Substitutions in a minibinder against a VapC family toxin

A lone phenylalanine sits among leucines, valines and charged side chains at a site formed by the helices and loops of our target, a type II toxin-antitoxin system VapC family toxin from Spirochaetaceae. The binder is a helical minibinder of 94 residues. All structures and outcomes here are computed, not measured.

Target sequence: MKYLFDTDSISTLLRSRPPRGLVDRISSVPASDQFISTITILEITYGAYKSPIPHKYLDFLERVVLPRVRVLDFDETAARMAGRIRADREREGRPIAPFDLQIAGIARANGCIVVTGNTRHFEGIAGLETENWIR

Starting binder sequence: MKKKKSKKKDKKSSKEDLEIAFEIFGAALDAADEFLALGKKKGGKKLLEKFFDAIYEKYTKGNLKSSDPLVRNMAEFAFAVLEYLKKKLKKLSK

In silico complex, binder last:
């Protein structure tokens, strides 16, 4: 199974000692099945350049995350799927936040389960599964 | 031909090594948080110097040579953070 972390899930490793359940789940899944998106790189980089200690976040990406996980782009396939998801969600009266939309598109394009603490944000998107590893 | 197989050491860390790596990471984050809390307070500089040295000794020093690549990467991260914080601490005139 392929797993795509949303930004909040991977960033939980930055805020405090990671929850033991998160560490256990990360260790139980092969690193080749663990992914982040370029959206997460964007958000962590943004957070770094707002921080009084930017290297805390930049070195997290370089030394902790990128050596273990693979990066998925918001490419044309993901964008087409995101466009359809957005239209369907608006038709249902349930609009989806732009970064969540892009994550959903990437996950659909690559057959990934989204690892998120906000599973409700992704509810009802056809062909998309979520898991909460944070609890 | 038999020696080249040992170069595939960078696959997956054991669960214990993963836990150690995140403990090192968390200790470095604690150092940054304590610097922000105490760095400008009277007596804070001495307290922080002792705290940074304790983190280095407990989490960093021995792990810079770890055979596990993630533990080694985390120790290098912690060392870089501690060195950065020590430099900032020296620039505080109080």
């Amino acid at each position: 199974m392929k797993y795509l972390f949303d930004t909040d899930s991977i960033s939980t490793l930055l805020r405090s000692r990671p929850p033991r359940g998160l560490v256990d789940r990360i260790s139980s899944v092969p690193a080749s099945d663990q992914f982040i998106s370029t959206i997460t790189i964007l958000e962590i980089t943004y957070g770094a350049y707002k921080s009084p200690i930017p290297h805390k976040y930049l070195d997290f990406l370089e030394r902790v995350v990128l050596p273990r996980v693979r990066v998925l782009d918001f490419d044309e396939t993901a964008a087409r799927m995101a466009g359809r998801i957005r239209a369907d969600r608006e038709r249902e009266g349930r609009p989806i936040a732009p970064f969540d939309l892009q994550i959903a598109g990437i996950a659909r394009a690559n057959g990934c389960i989204v690892v998120t603490g906000n599973t409700r944000h992704f509810e009802g998107i056809a062909g998309l599964e979520t898991e909460n590893w944070i609890r | 031909m038999k020696k080249k197989k040992s170069k595939k050491k960078d696959k997956k860390s054991s669960k214990e090594d993963l836990e150690i790596a995140f403990e090192i990471f968390g200790a470095a984050l604690d150092a940054a948080d304590e610097f922000l809390a105490l760095g400008k307070k009277k007596g804070g500089k001495k307290l922080l110097e002792k705290f940074f040295d304790a983190i280095y000794e407990k989490y960093t020093k021995g792990n810079l040579k770890s055979s596990d690549p993630l533990v080694r990467n985390m120790a290098e991260f912690a060392f870089a953070v501690l060195e950065y914080l020590k430099k900032k601490l020296k620039k505080l005139s109080k």

At the start, the binder meets the target with helices 1 and 3. Each round makes one substitution in the binder and compares the result with the reference, the best design so far.

We begin with A80K in helix 3, where the alanine only grazes target D59. As a result of A80K, predicted affinity toward the target drops. The variant has no dependable placement, so its contacts are unknown. A lysine might seem a natural partner for an aspartate, but there may be too little room for so long a side chain.

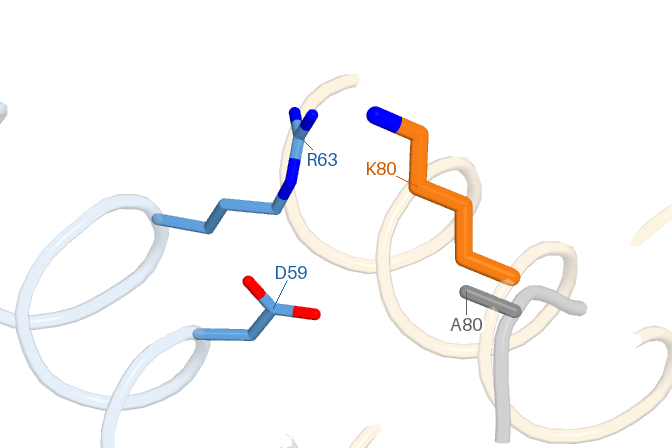
A80K is shown with target D59 and R63, the old side chain in gray, the new one in orange and the target residues in blue. Throughout, dashed lines are the polar contacts of just the one model drawn; the text counts only contacts that most of the models share.

E23F replaces a helix 1 glutamate that has no consistent contact with the target. Upon this substitution, the complex is predicted to form less readily. No clear binding arrangement emerges, and the contacts do not explain the loss.

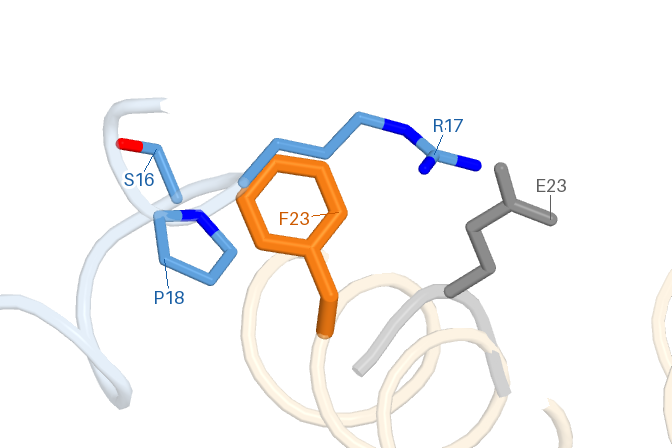
E23F is overlaid on the reference pose near target S16, R17 and P18.

F25K changes a helix 1 phenylalanine that rests against target L13, L14, V64 and F60, the site's own phenylalanine. In silico, F25K should lower affinity for the target. The binder's position becomes uncertain. Burying a charge among nonpolar groups is costly, which probably makes lysine a poor match for this patch.

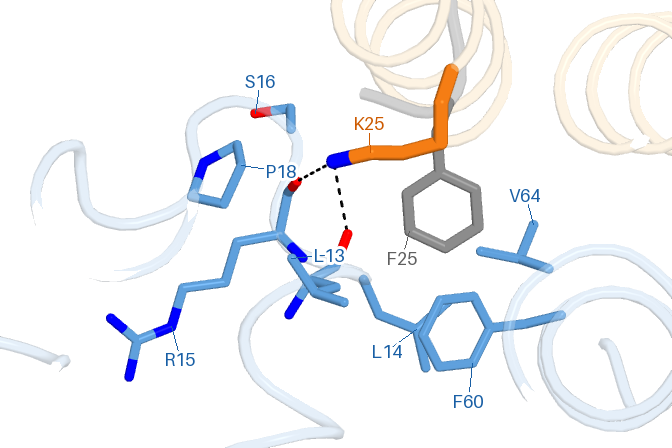
F25K appears among target residues including L13, L14, F60 and V64.

P69S exchanges a helix 3 proline that has no regular partner on the target. As a result, some computed affinity is lost. The complex cannot be modelled reliably, and no contact accounts for this. Proline restricts the backbone, so it may help shape this part of the binder.

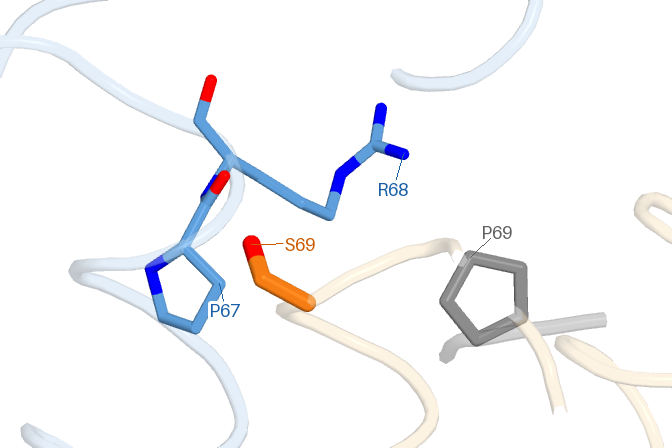
P69S is superimposed on the reference pose beside target P67 and R68.

Next door, L70E alters a leucine that lies against target R68. With L70E, the complex is expected to form less readily. The model leaves the new contacts unresolved. Arginine has a nonpolar stem as well as a charged tip, and leucine may suit that stem better than glutamate does.

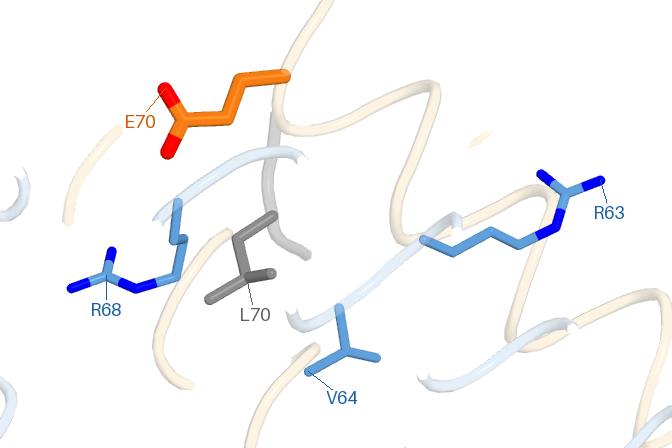
L70E is laid onto the reference pose with target R63, V64 and R68.

E76V replaces a helix 3 glutamate that forms a salt bridge with target R63. In silico, this should reduce affinity, so the starting design is still the reference. The variant finds no well-defined position. Valine offers neither a charge nor a side-chain hydrogen bond, and it plausibly leaves the arginine without a polar partner.

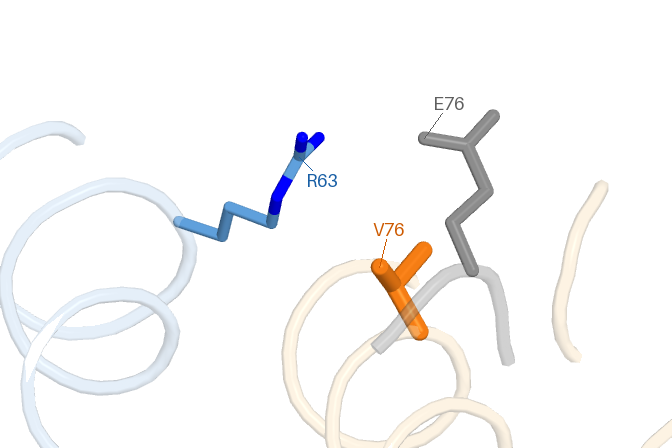
E76V is shown beside target R63.

F77Y adds a hydroxyl to a helix 3 ring that leans on target D59. As a result of F77Y, predicted affinity rises greatly, and this variant becomes the reference. The tyrosine hydrogen-bonds to the backbone of target K56 and lies against target D59, F60 and V64. The hydroxyl likely anchors the ring where it can also cover nonpolar surface. Because hydrogen bonds are directional, even a small addition can help define how two proteins meet.

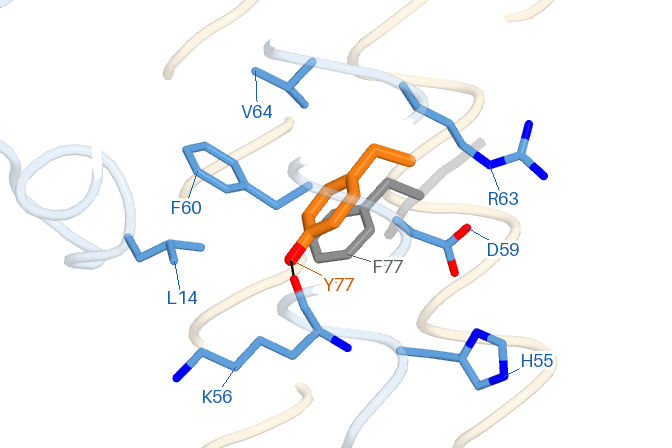
F77Y appears with target residues including K56, D59, F60 and V64.

With Y77 carried forward, E76F changes a glutamate that now only brushes target R63. Upon E76F, the modelled complex forms far less readily. Its geometry is too uncertain to assign contacts. Like valine, phenylalanine lacks a polar group to offer the arginine, and its bulk may add to the trouble.

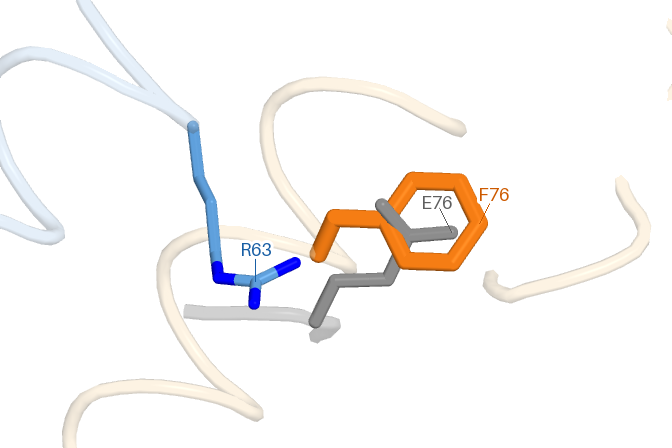
E76F is overlaid on the reference pose next to target R63.

M74R replaces a helix 3 methionine in contact with target V64. In silico, M74R should sharply lower affinity. No reliable complex results. Methionine is flexible and nonpolar, a good match for valine, whereas arginine probably brings a charge to a spot that cannot compensate for it.

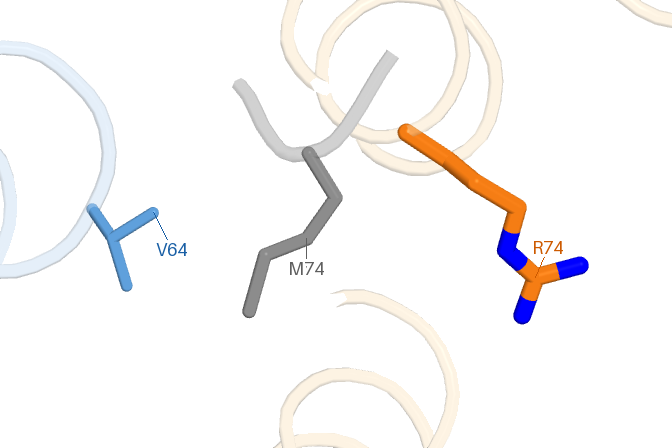
M74R is superimposed on the reference pose beside target V64.

F22H changes a helix 1 ring that, in the current reference, nestles against target L13, P18 and V23. As a result, much of the predicted affinity is lost. Where the variant sits is unclear. Histidine is also aromatic, but it is smaller and more polar, and likely covers these nonpolar residues poorly.

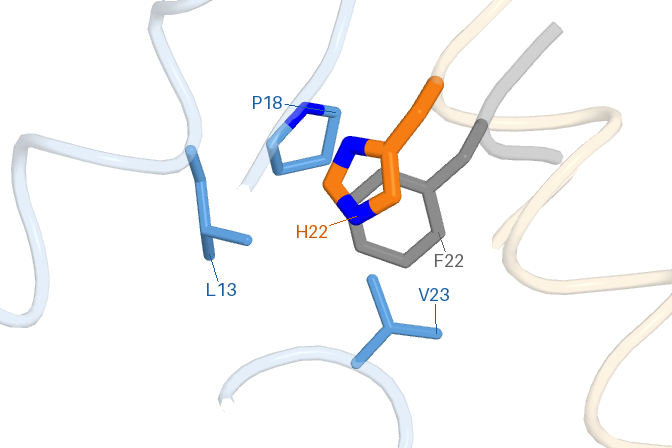
F22H is shown with target L13, P18 and V23.

E76S returns to the binder glutamate that lightly touches target R63. Upon E76S, the complex is predicted to form more readily, and the design carrying F77Y+E76S becomes the reference. The serine hydrogen-bonds to target R63, and binder Y77 gains packing against target K56. Taken with the valine and phenylalanine results, this suggests that the position needs polarity but not charge. A short side chain may also let the helix settle closer.

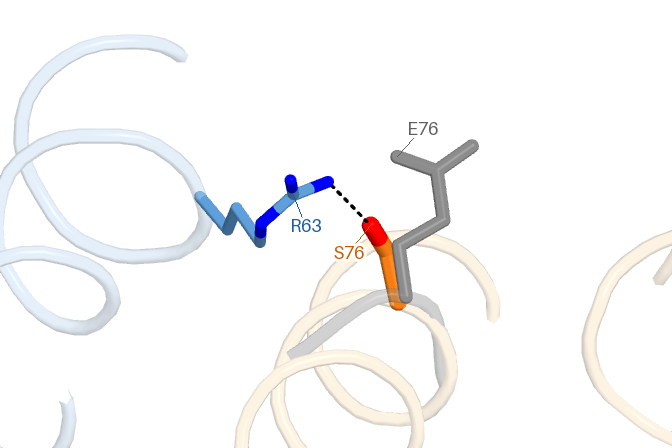
E76S appears next to target R63.

L36V shortens a helix 1 leucine that touches target P52 and I53. In silico, L36V should weaken binding. The valine keeps the contact with I53 but no longer meets P52. Both side chains are nonpolar, so the likely difference is reach.

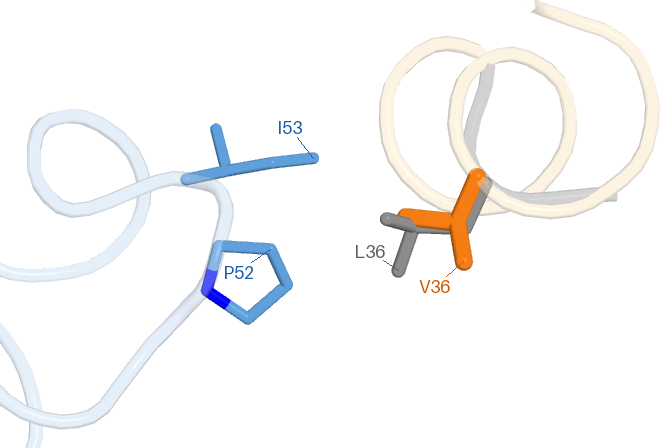
L36V is shown with target P52 and I53.

G26D puts a side chain on a helix 1 glycine that just skims target S16. As a result of G26D, computed affinity falls steeply. The binder cannot be placed with any certainty. Glycine may leave clearance for the target loop that a larger, charged aspartate takes away.

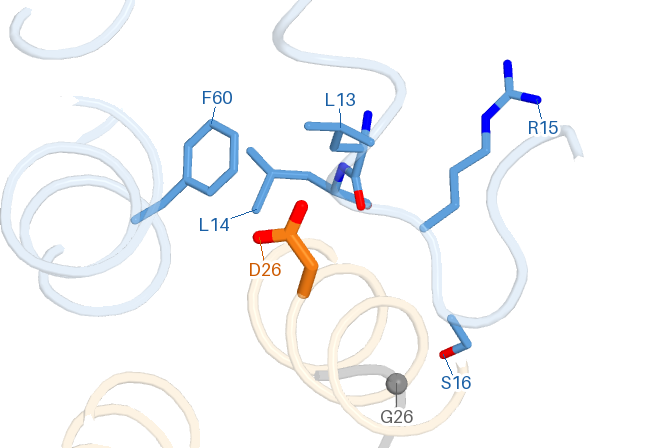
G26D is laid onto the reference pose near target L13, L14, R15, S16 and F60.

F51K alters a helix 2 phenylalanine with no persistent target contact. Upon F51K, the complex is expected to form about as readily, and the reference is unchanged. The lysine does not engage the target either. Elsewhere, binder D10 gains a contact with target P30, while binder D30 loses its hydrogen bond to target S16. These changes may be minor or may offset each other.

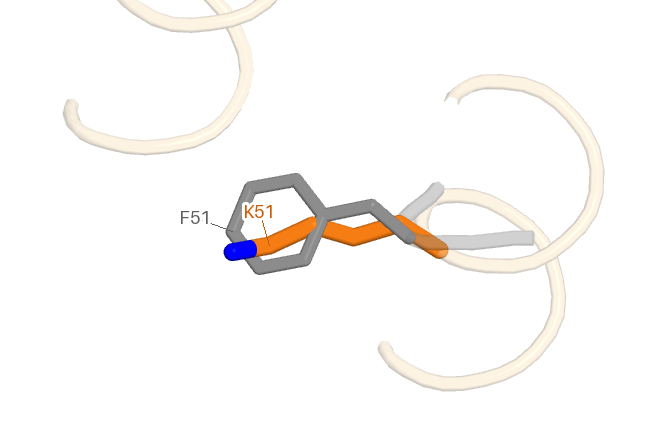
F51K is shown with no target residue close enough to draw.

F22L revisits the binder ring that lies on target L13, P18 and V23. In silico, F22L should lower affinity greatly. The prediction gives no trustworthy contacts for the leucine. Since histidine also fares badly, neither a ring nor nonpolar character alone appears sufficient, and the patch seems to favor phenylalanine's broad, nonpolar face.

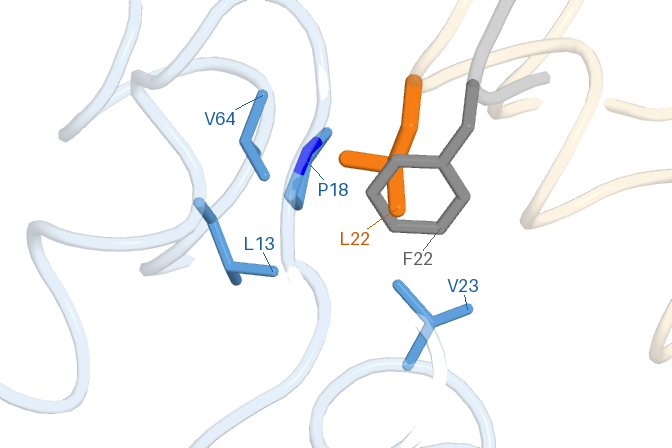
F22L appears with target L13, P18, V23 and V64.

F25R replaces the binder phenylalanine now seated against target L13, L14 and F60. As a result, predicted affinity suffers a large loss. The binding arrangement is again unresolved. As with lysine, the probable cause is a charge where the target presents a nonpolar surface.

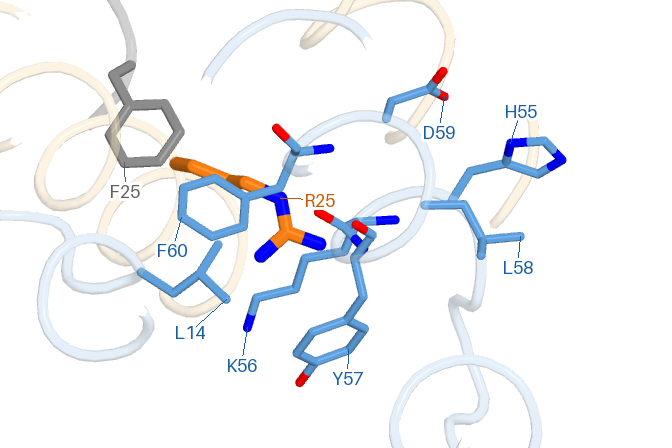
F25R is overlaid on the reference pose with target residues including L14, K56, D59 and F60.

D33S changes a helix 1 aspartate in marginal contact with target K56. Upon D33S, the modelled complex forms much less readily. The serine makes no lasting contact, and the binder shifts: its F22 leaves target L13, its F25 leaves target L14, and its L29 leaves target R15. Attraction between aspartate and lysine may help align the helix, though so slight a contact does not fully explain the effect.

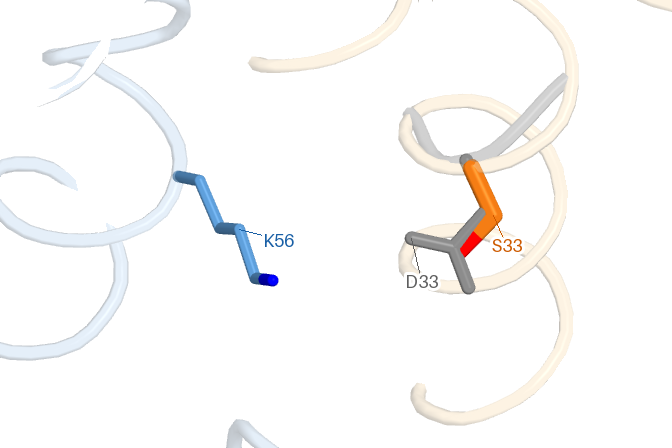
D33S is shown beside target K56.

Y84I exchanges a helix 3 tyrosine that spans target I53, P54 and H55. In silico, Y84I should cut affinity substantially. No firm placement is found for the variant. A compact, branched isoleucine probably cannot cover the stretch that the flat ring does.

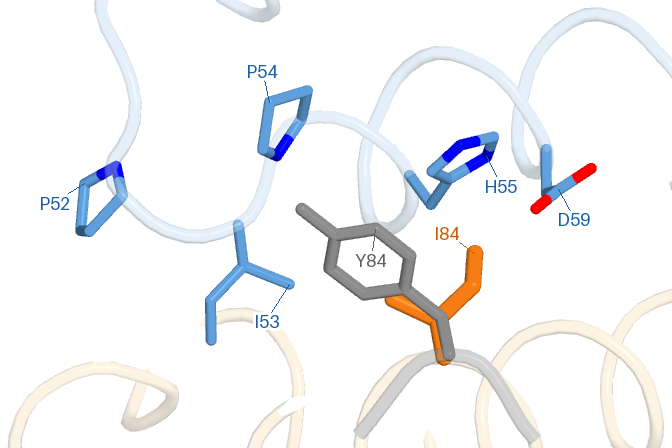
Y84I is superimposed on the reference pose near target residues including I53, P54 and H55.

The best design overall carries F77Y+E76S. It is predicted to bind far better than the starting design, and its interface is modelled with confidence.

Final binder sequence: MKKKKSKKKDKKSSKEDLEIAFEIFGAALDAADEFLALGKKKGGKKLLEKFFDAIYEKYTKGNLKSSDPLVRNMASYAFAVLEYLKKKLKKLSK

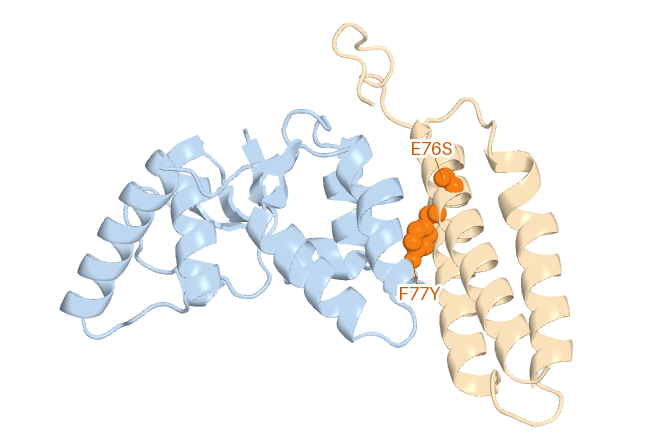
The final complex shows the target in pale blue and the binder in pale orange, with the side chains changed by F77Y+E76S as orange spheres.

For this target, the predictions favor aromatic and nonpolar packing supported by well-placed hydrogen bonds. On binder helix 1, they favor phenylalanine at 22, against target L13, P18 and V23, and at 25, against target L13, L14 and F60. Leucine at 36 has the reach for target P52 and I53. Binder G26 and D33 are worth keeping despite their faint contacts. Binder L18, L29 and F35 add packing and D30 hydrogen-bonds to target S16, though no round tests these positions.

On binder helix 3, the predictions favor tyrosine at 77, which joins a hydrogen bond to the backbone of target K56 with packing on target F60 and its neighbors. They also favor a small polar serine at 76 facing target R63, nonpolar methionine at 74, small alanine at 80 and a broad tyrosine ring at 84. They disfavor charges at the nonpolar contacts, nonpolar side chains at binder position 76, long or charged replacements at 26 and 80, and smaller substitutes for the rings at 22 and 84.